Antibody substitutions at a binding site on acylphosphatase

Target, acylphosphatase: MNEQQQTRLTATVTGTVQGVGFRYYTRKRALALGLSGIASNRADGSVLIVAEGADRAVHELASWLGSAAAPGRVNDVDGSYGAPTGEFTDFSTE

Starting antibody Fv: VH: QVQLQQSAAELARPGASVKMSCKASGYKFNFRNMHWVKQRPGQGLEWIGYIFPWFGYAEYNQNFKDKTTLTADKSSSTAYMQLNSLTSEDSAVYYCARESTSEPEYYWGQGTLVTVSA VL: DIVLTQSPASLAVSLGQRATISCRASESVSEGDRHFLNWFQQTPGQPPKLLIYGASNRASGVPARFSGSGSGTDFSLNIHPMEEDDTAMYFCQQTFSPPRTFGGGTKLEIK

The predicted pose of the binder on its target:
Amino acid sequence: MNEQQQTRLTATVTGTVQGVGFRYYTRKRALALGLSGIASNRADGSVLIVAEGADRAVHELASWLGSAAAPGRVNDVDGSYGAPTGEFTDFSTE
Amino acid sequence: QVQLQQSAAELARPGASVKMSCKASGYKFNFRNMHWVKQRPGQGLEWIGYIFPWFGYAEYNQNFKDKTTLTADKSSSTAYMQLNSLTSEDSAVYYCARESTSEPEYYWGQGTLVTVSA
Amino acid sequence: DIVLTQSPASLAVSLGQRATISCRASESVSEGDRHFLNWFQQTPGQPPKLLIYGASNRASGVPARFSGSGSGTDFSLNIHPMEEDDTAMYFCQQTFSPPRTFGGGTKLEIK
Repeated sequence: MNEQQQTRLTATVTGTVQGVGFRYYTRKRALALGLSGIASNRADGSVLIVAEGADRAVHELASWLGSAAAPGRVNDVDGSYGAPTGEFTDFSTE
Repeated sequence: QVQLQQSAAELARPGASVKMSCKASGYKFNFRNMHWVKQRPGQGLEWIGYIFPWFGYAEYNQNFKDKTTLTADKSSSTAYMQLNSLTSEDSAVYYCARESTSEPEYYWGQGTLVTVSA
Repeated sequence: DIVLTQSPASLAVSLGQRATISCRASESVSEGDRHFLNWFQQTPGQPPKLLIYGASNRASGVPARFSGSGSGTDFSLNIHPMEEDDTAMYFCQQTFSPPRTFGGGTKLEIK
């Protein structure tokens, strides 16, 4: 078995997603999936998610962000995948 | 706003397959789960599964795993469900529904009626 | 699978009175103060419509006469006062554990 494929998700989540525990539960989910990265509140009321790790785990997080399991009210998720940078050692919030 | 337009009713014979569509508009199709639900006439609702269109990841109710195939075409914002090896038990209305966390939480298509008869 | 048992299966309520529909889960669908239990309304020939999410939160545009309550395994939908437009089927749904499941439905009509 070759090394597991790694990927990077960058997603912007819009809606009523600040002040509702969205970053906290995103971090909780990401850590459970073995992902590293960050969930950041933006001035326009959106949340930016950057996550790196195993391909399947990243896709599971992406599916979760707009699902009924995520807190708050998600109007839209706009994201892309790319090559990991390796910059994260944990999953943080800011 | 958000609209889910489902394909026309299907009339099929036992043993055949049908493939129905759910075309989405008014939101970013790729990053939202699309759920499928079965309702036989005068009966309750059964969750079939969902597809996450960005990478074609699907999860299924085990009862439908061998009966159904969920796919999506990102370029046309269309989700598909194929039913295989049809029997009279498959005669139902099938809904697609967009998953959400709040209001309106579930945008539903108008349903596709499948009728299986000899 | 988590089985949802609705009661009653059929209910007739006079205009202006209270209708109460129960949904009991075979195992808890709550984690802390989060409840993964939704209620849907369905009129004949129409797709289901979300009424209540998270046990007690009204979906946008749903009148205040609809309310939900409960936790763990026991949940209720209340309609008060009953109006003619409320004649429909009502389903509970859990999203706590795959597969997602629905209750068997309650037919509500004017007495």

The site takes in a helical stretch of the target around Ser63, the loop from Ser67 to Arg73, and the strand from Val74 to Tyr81. VH covers most of it, while VL reaches the loop and a helix bearing target Tyr25 and Lys28. Numbering is sequential along each chain, not by an antibody scheme. All structures and binding outcomes here are computed predictions, and none comes from an experiment. Each step is compared with the working design, the best so far.

Step 1 pairs VH Phe52Arg with VH Glu99Asn and is predicted to be damaging. Phe52 lies against target Ala62 and Ser63, while Glu99 hydrogen-bonds to the backbone of target Ala68. The variant cannot be placed reliably, so neither substitution can be singled out. Both are dropped.

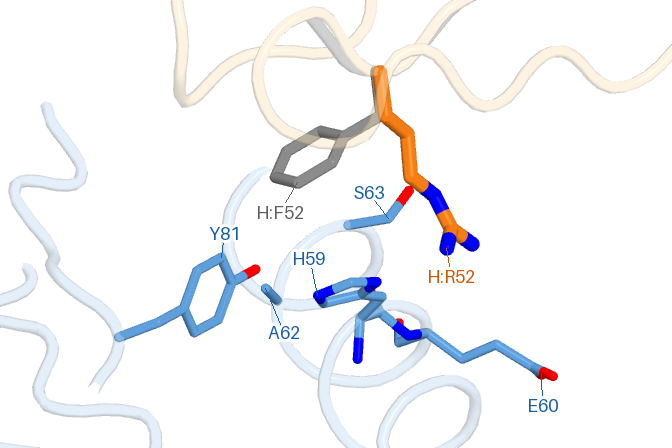
VH Phe52Arg, overlaid on the earlier pose near target Ala62 and Ser63, with the old side chain gray, the new one orange and target residues blue. The close-ups each come from a single predicted structure, whose polar contacts are dashed; some don't hold up in repeat predictions, and the text doesn't count them.

In step 2, VH Glu103Asp is predicted to be damaging and is discarded. Glu103 only grazes target Arg73, and aspartate keeps the charge on a shorter side chain, yet the binding position becomes uncertain. So faint a contact does not explain this.

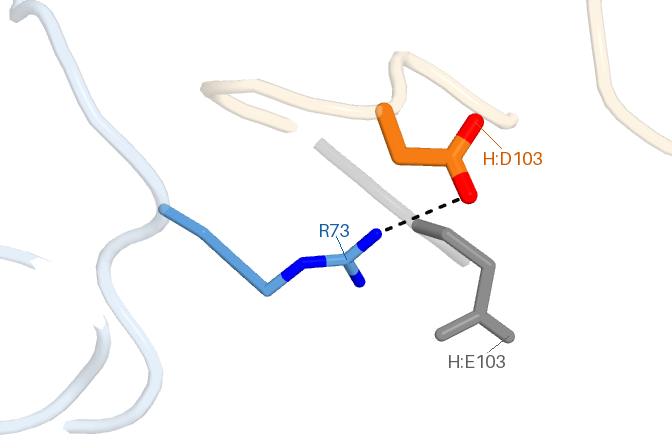
VH Glu103Asp beside target Arg73.

Step 3 combines VH Phe31Tyr and VL Glu31Leu, with a damaging predicted result. Phe31 rests on target Leu9, Val77 and Gly79, and Glu31 forms a salt bridge with target Lys28. Adding a hydroxyl at a nonpolar contact or removing the charge pair could each cost something, but no dependable structure emerges to show which. Neither is kept.

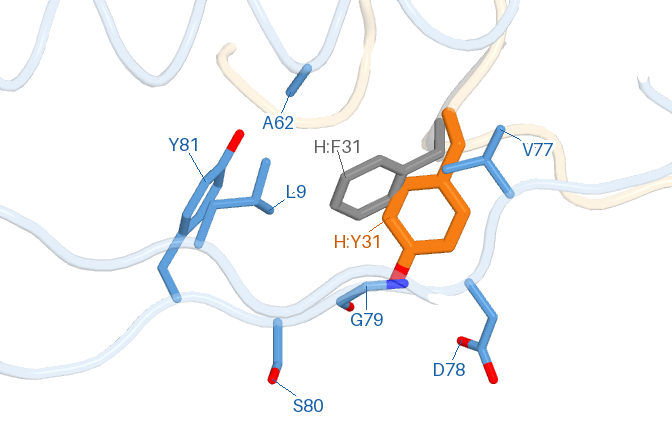
VH Phe31Tyr, overlaid on the earlier pose near target Leu9, Val77 and Gly79.

Step 4 brings VH Asn33Leu, VH Ser102Glu and VL Thr95Tyr, together predicted to be advantageous. Leu33 trades a hydrogen bond to target Ser63 for packing against Ser63 and Ser67. Tyr95 covers target Ala68 and Ala69, where threonine had no lasting contact. Glu102 only brushes target Arg73 to Asn75, whereas serine rested on Arg73. Better coverage of small target side chains may explain the gain, though credit cannot be divided. All three enter the working design.

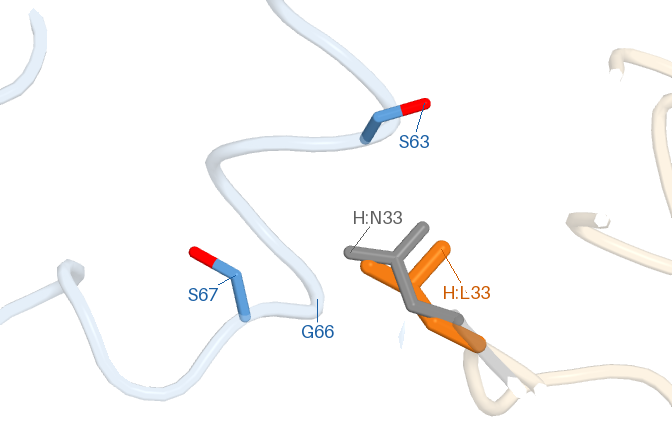
VH Asn33Leu with target Ser63, Gly66 and Ser67.

Step 5, VH Trp54Lys, is predicted to be advantageous and is carried forward. Tryptophan's hydrogen bond to the backbone of target Gly79 gives way to a salt bridge with target Asp78. A flexible, positive side chain seems to suit this acidic part of the strand better than a large ring.

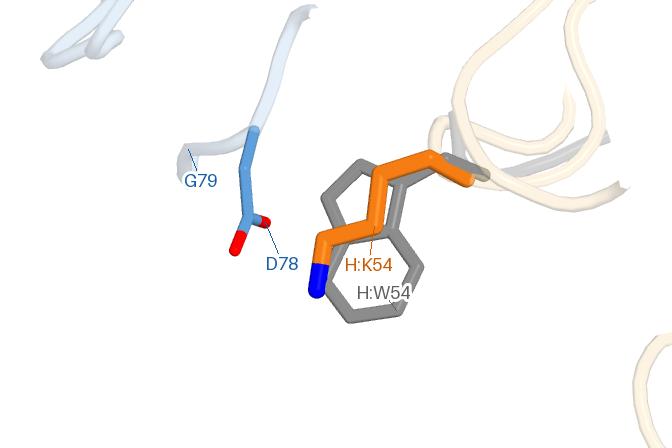
VH Trp54Lys with target Asp78 and Gly79.

For step 6, VH Arg32Ile, the prediction is severely damaging. Arginine hydrogen-bonds to the backbone of target Asn75, which the hydrocarbon side chain of isoleucine cannot do, and the variant finds no convincing placement. That bond probably helps anchor CDR-H1 on the strand. Arg32 stays.

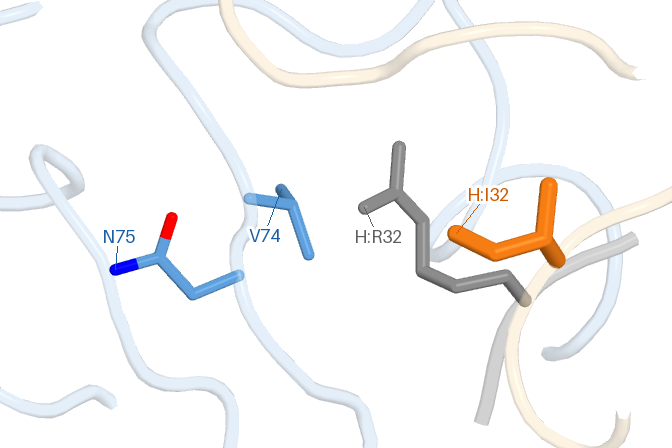
VH Arg32Ile near target Val74 and Asn75.

In step 7, VH Pro104Lys and VH Glu105Ser are predicted to be advantageous, and both join the working design. Neither original residue touches the target consistently, nor does Ser105, and Lys104 sits near the similarly charged target Arg73. These contacts do not explain the gain. Replacing proline may let CDR-H3 settle differently, since VH Thr101 shifts its packing from target Ser67 and Val74 to Arg73. VH Arg32 also gains a hydrogen bond to the side chain of target Asn75.

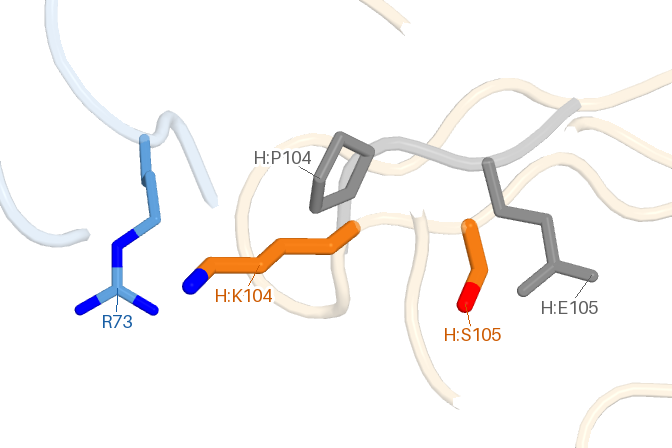
VH Pro104Lys and Glu105Ser with target Arg73.

Step 8 tries VH Lys54Phe, which is predicted to be strongly damaging. The ring lies on target Gly79 but gives up the salt bridge to Asp78. The backbone hydrogen bond between VH Phe31 and target Val77 also disappears, as does Arg32's bond to the target Asn75 side chain. Lysine has now outperformed two aromatics, suggesting that charge matters here, and it remains.

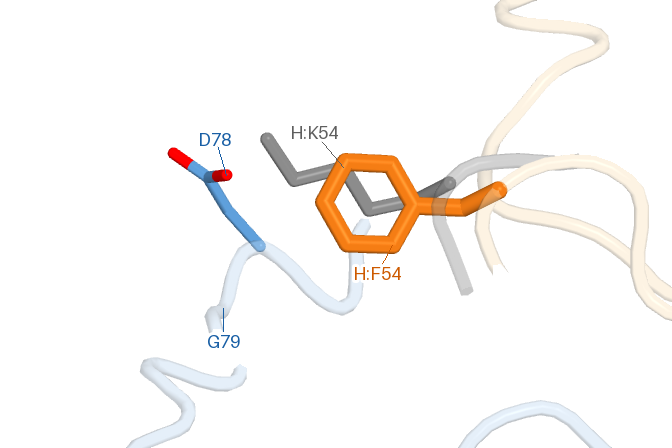
VH Lys54Phe with target Asp78 and Gly79.

VH Tyr50Glu, in step 9, is predicted to be highly damaging and is rejected. Tyrosine both presses against target Ser63 and hydrogen-bonds to it, while glutamate hardly reaches it. VH Phe52 loses Ser63 too, and VH Glu99 loses its bond to target Ala68. The ring probably supports neighbouring contacts while positioning its own hydroxyl.

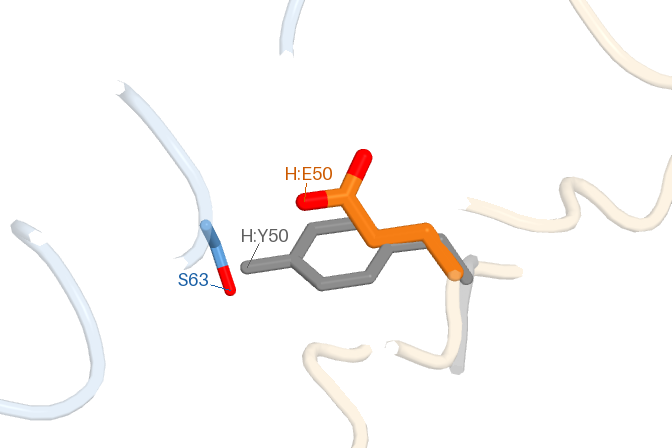
VH Tyr50Glu beside target Ser63.

Step 10 joins VH Arg32His, VH Phe52Ile and VL Glu31Arg, a combination predicted to be severely damaging. Arg32 by now hydrogen-bonds to target Asn75 and pairs with Asp76, a role that the shorter, mostly neutral histidine is unlikely to fill. Phe52 covers target Ala62, Ser63 and Val77, and VL Arg31 would replace attraction to target Lys28 with repulsion. With no trustworthy structure, the cause stays open. None is retained.

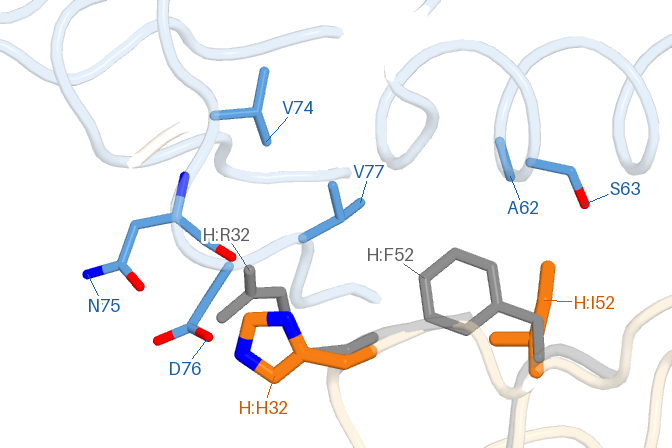
VH Arg32His and Phe52Ile, overlaid on the earlier pose near target Ala62, Ser63 and Val74 to Val77.

In step 11, VL Tyr95Phe is predicted to be damaging, so tyrosine stays. Either ring covers target Ala68 and Ala69, although with phenylalanine VH Arg32 loses its bond to the target Asn75 side chain. The hydroxyl appears useful, but the local contacts do not show why.

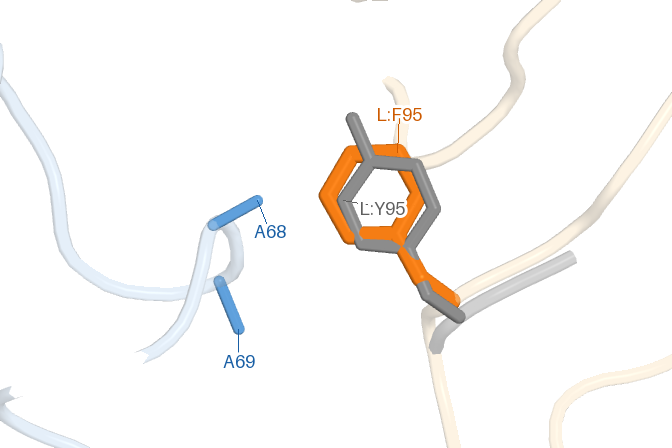
VL Tyr95Phe against target Ala68 and Ala69.

Step 12 makes VH Leu33Val and VH Phe52Asn, and the predicted effect is strongly damaging. Leucine spans target Ser63, Gly66 and Ser67, while the shorter valine reaches only Ser63. Asn52 exchanges the ring's packing for a hydrogen bond to target Ser63. CDR-H1 also seems to slip, as VH Phe31 loses its backbone bond to target Val77 and picks up Gly66. The pair is set aside.

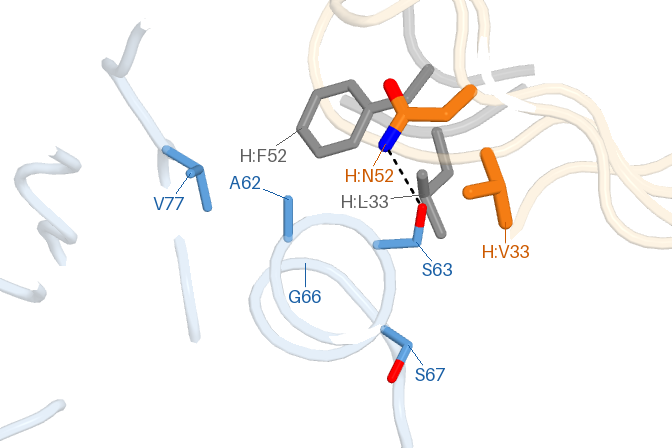
VH Phe52Asn and Leu33Val with target Ala62, Ser63, Gly66, Ser67 and Val77.

Step 13 groups VH Phe31Tyr, VH Phe52Leu and VH Glu102Lys, which are predicted to be very damaging and are not adopted. Tyr31 hydrogen-bonds to the backbone of target Ala62 and still touches Val77, but loses Phe31's backbone bond there and its packing on Asp76 and Asp78. Leu52 keeps only target Ser63. Lys102 makes a backbone hydrogen bond with target Arg73, but brings a like charge where glutamate packed on Arg73 and Asn75. A looser hold on the strand may be the shared cost.

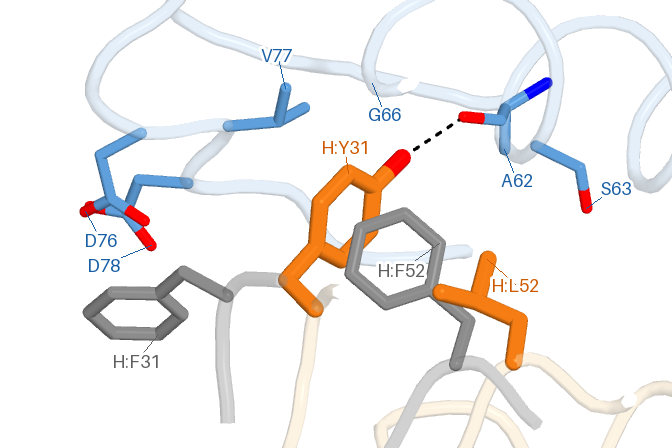
VH Phe31Tyr and Phe52Leu with target Ala62, Ser63 and Asp76 to Asp78.

Step 14 combines VL Glu31Arg with VL Phe36Ala and is predicted to be severely damaging. One reverses the charge facing target Lys28, and the other removes a ring resting on target Ala69. Either could unsettle VL, and the variant has no reliable placement. The working design is unchanged.

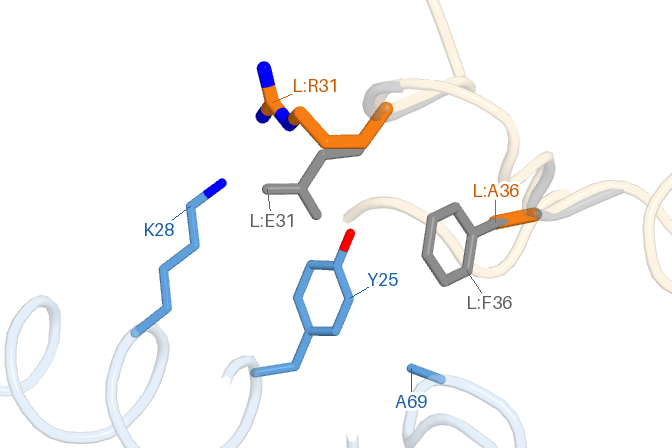
VL Glu31Arg and Phe36Ala, overlaid on the earlier pose near target Tyr25, Lys28 and Ala69.

In step 15, VH Phe52Asn alone is predicted to be tolerated, making no real difference. A hydrogen bond to target Ser63 again replaces packing on Ala62, Ser63 and Val77. Some strand contacts fade, while VH Tyr57 gains target Glu60. The ring thus seems dispensable, which points to Leu33Val, alone or in combination, as the problem in step 12. With nothing gained, Phe52 stays.

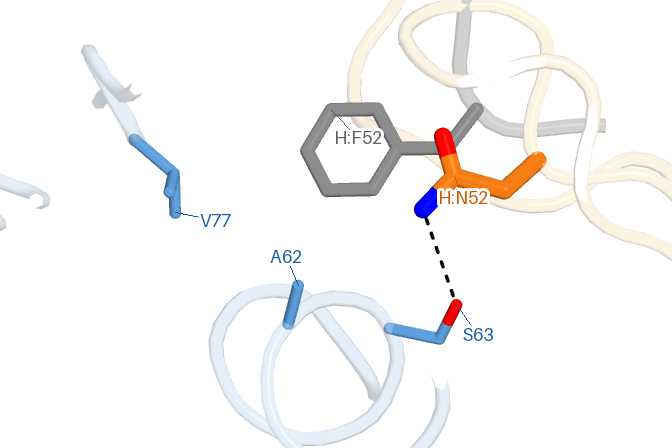
VH Phe52Asn with target Ala62, Ser63 and Val77.

Step 16, VH Thr101Ser, is predicted to be advantageous and is kept. Serine preserves the hydrogen bond to the backbone of target Val74 and packs on that residue instead of Ala68 and Arg73. VH Glu102 gains a backbone-to-backbone bond with Val74, although VH Phe31 loses its equivalent with target Val77. Removing the methyl group may let CDR-H3 sit closer to the start of the strand.

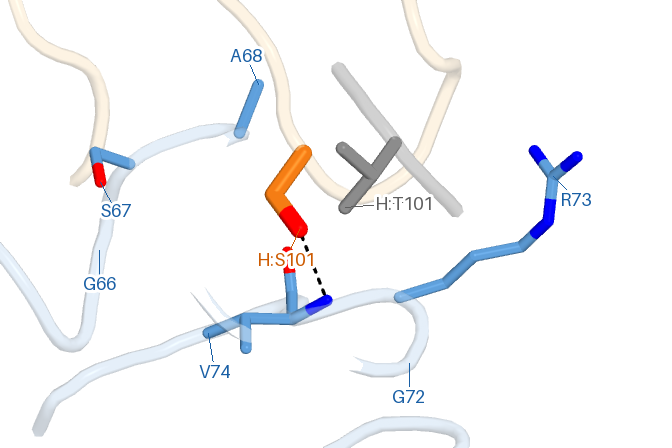
VH Thr101Ser with target Ala68, Arg73 and Val74.

The resulting design is the best overall, with a confidently modelled interface and predicted binding far better than at the start. It carries VH Asn33Leu, Trp54Lys, Thr101Ser, Ser102Glu, Pro104Lys and Glu105Ser, plus VL Thr95Tyr.

Final design: VH: QVQLQQSAAELARPGASVKMSCKASGYKFNFRLMHWVKQRPGQGLEWIGYIFPKFGYAEYNQNFKDKTTLTADKSSSTAYMQLNSLTSEDSAVYYCARESSEEKSYYWGQGTLVTVSA VL: DIVLTQSPASLAVSLGQRATISCRASESVSEGDRHFLNWFQQTPGQPPKLLIYGASNRASGVPARFSGSGSGTDFSLNIHPMEEDDTAMYFCQQYFSPPRTFGGGTKLEIK

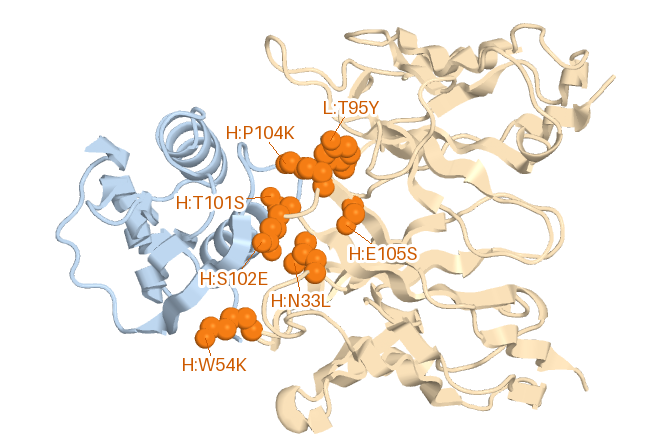
The whole final complex, with the target pale blue, the antibody pale orange and side chains that differ from the start as orange spheres.

Along the target's strand, the predictions favor hydrogen-bond donors and positive charge: VH Arg32 at Asn75, VH Lys54 at Asp78, and a small hydroxyl side chain, VH Ser101, at the Val74 backbone. The rings of VH Phe31 and Phe55 cover the strand around target Val77.

Over the target's small helix and loop residues, they favor broad side chains: VH Tyr50 on Ser63 and VL Tyr95 on Ala68 and Ala69, preferably with its hydroxyl. VH 52 accepts phenylalanine or asparagine. Support for VH Leu33, VL Phe36, VH Glu99 at the target loop and VL Glu31 opposite target Lys28 is weaker, because these were changed only in combinations, and Leu33 is not among the final model's contacts.

The predictions argue against isoleucine at VH 32, aromatics at VH 54, glutamate at VH 50 and shortening VH Glu103. That last result, like the gain at VH 104 and 105, suggests that CDR-H3 residues can matter even when they make little contact with the target.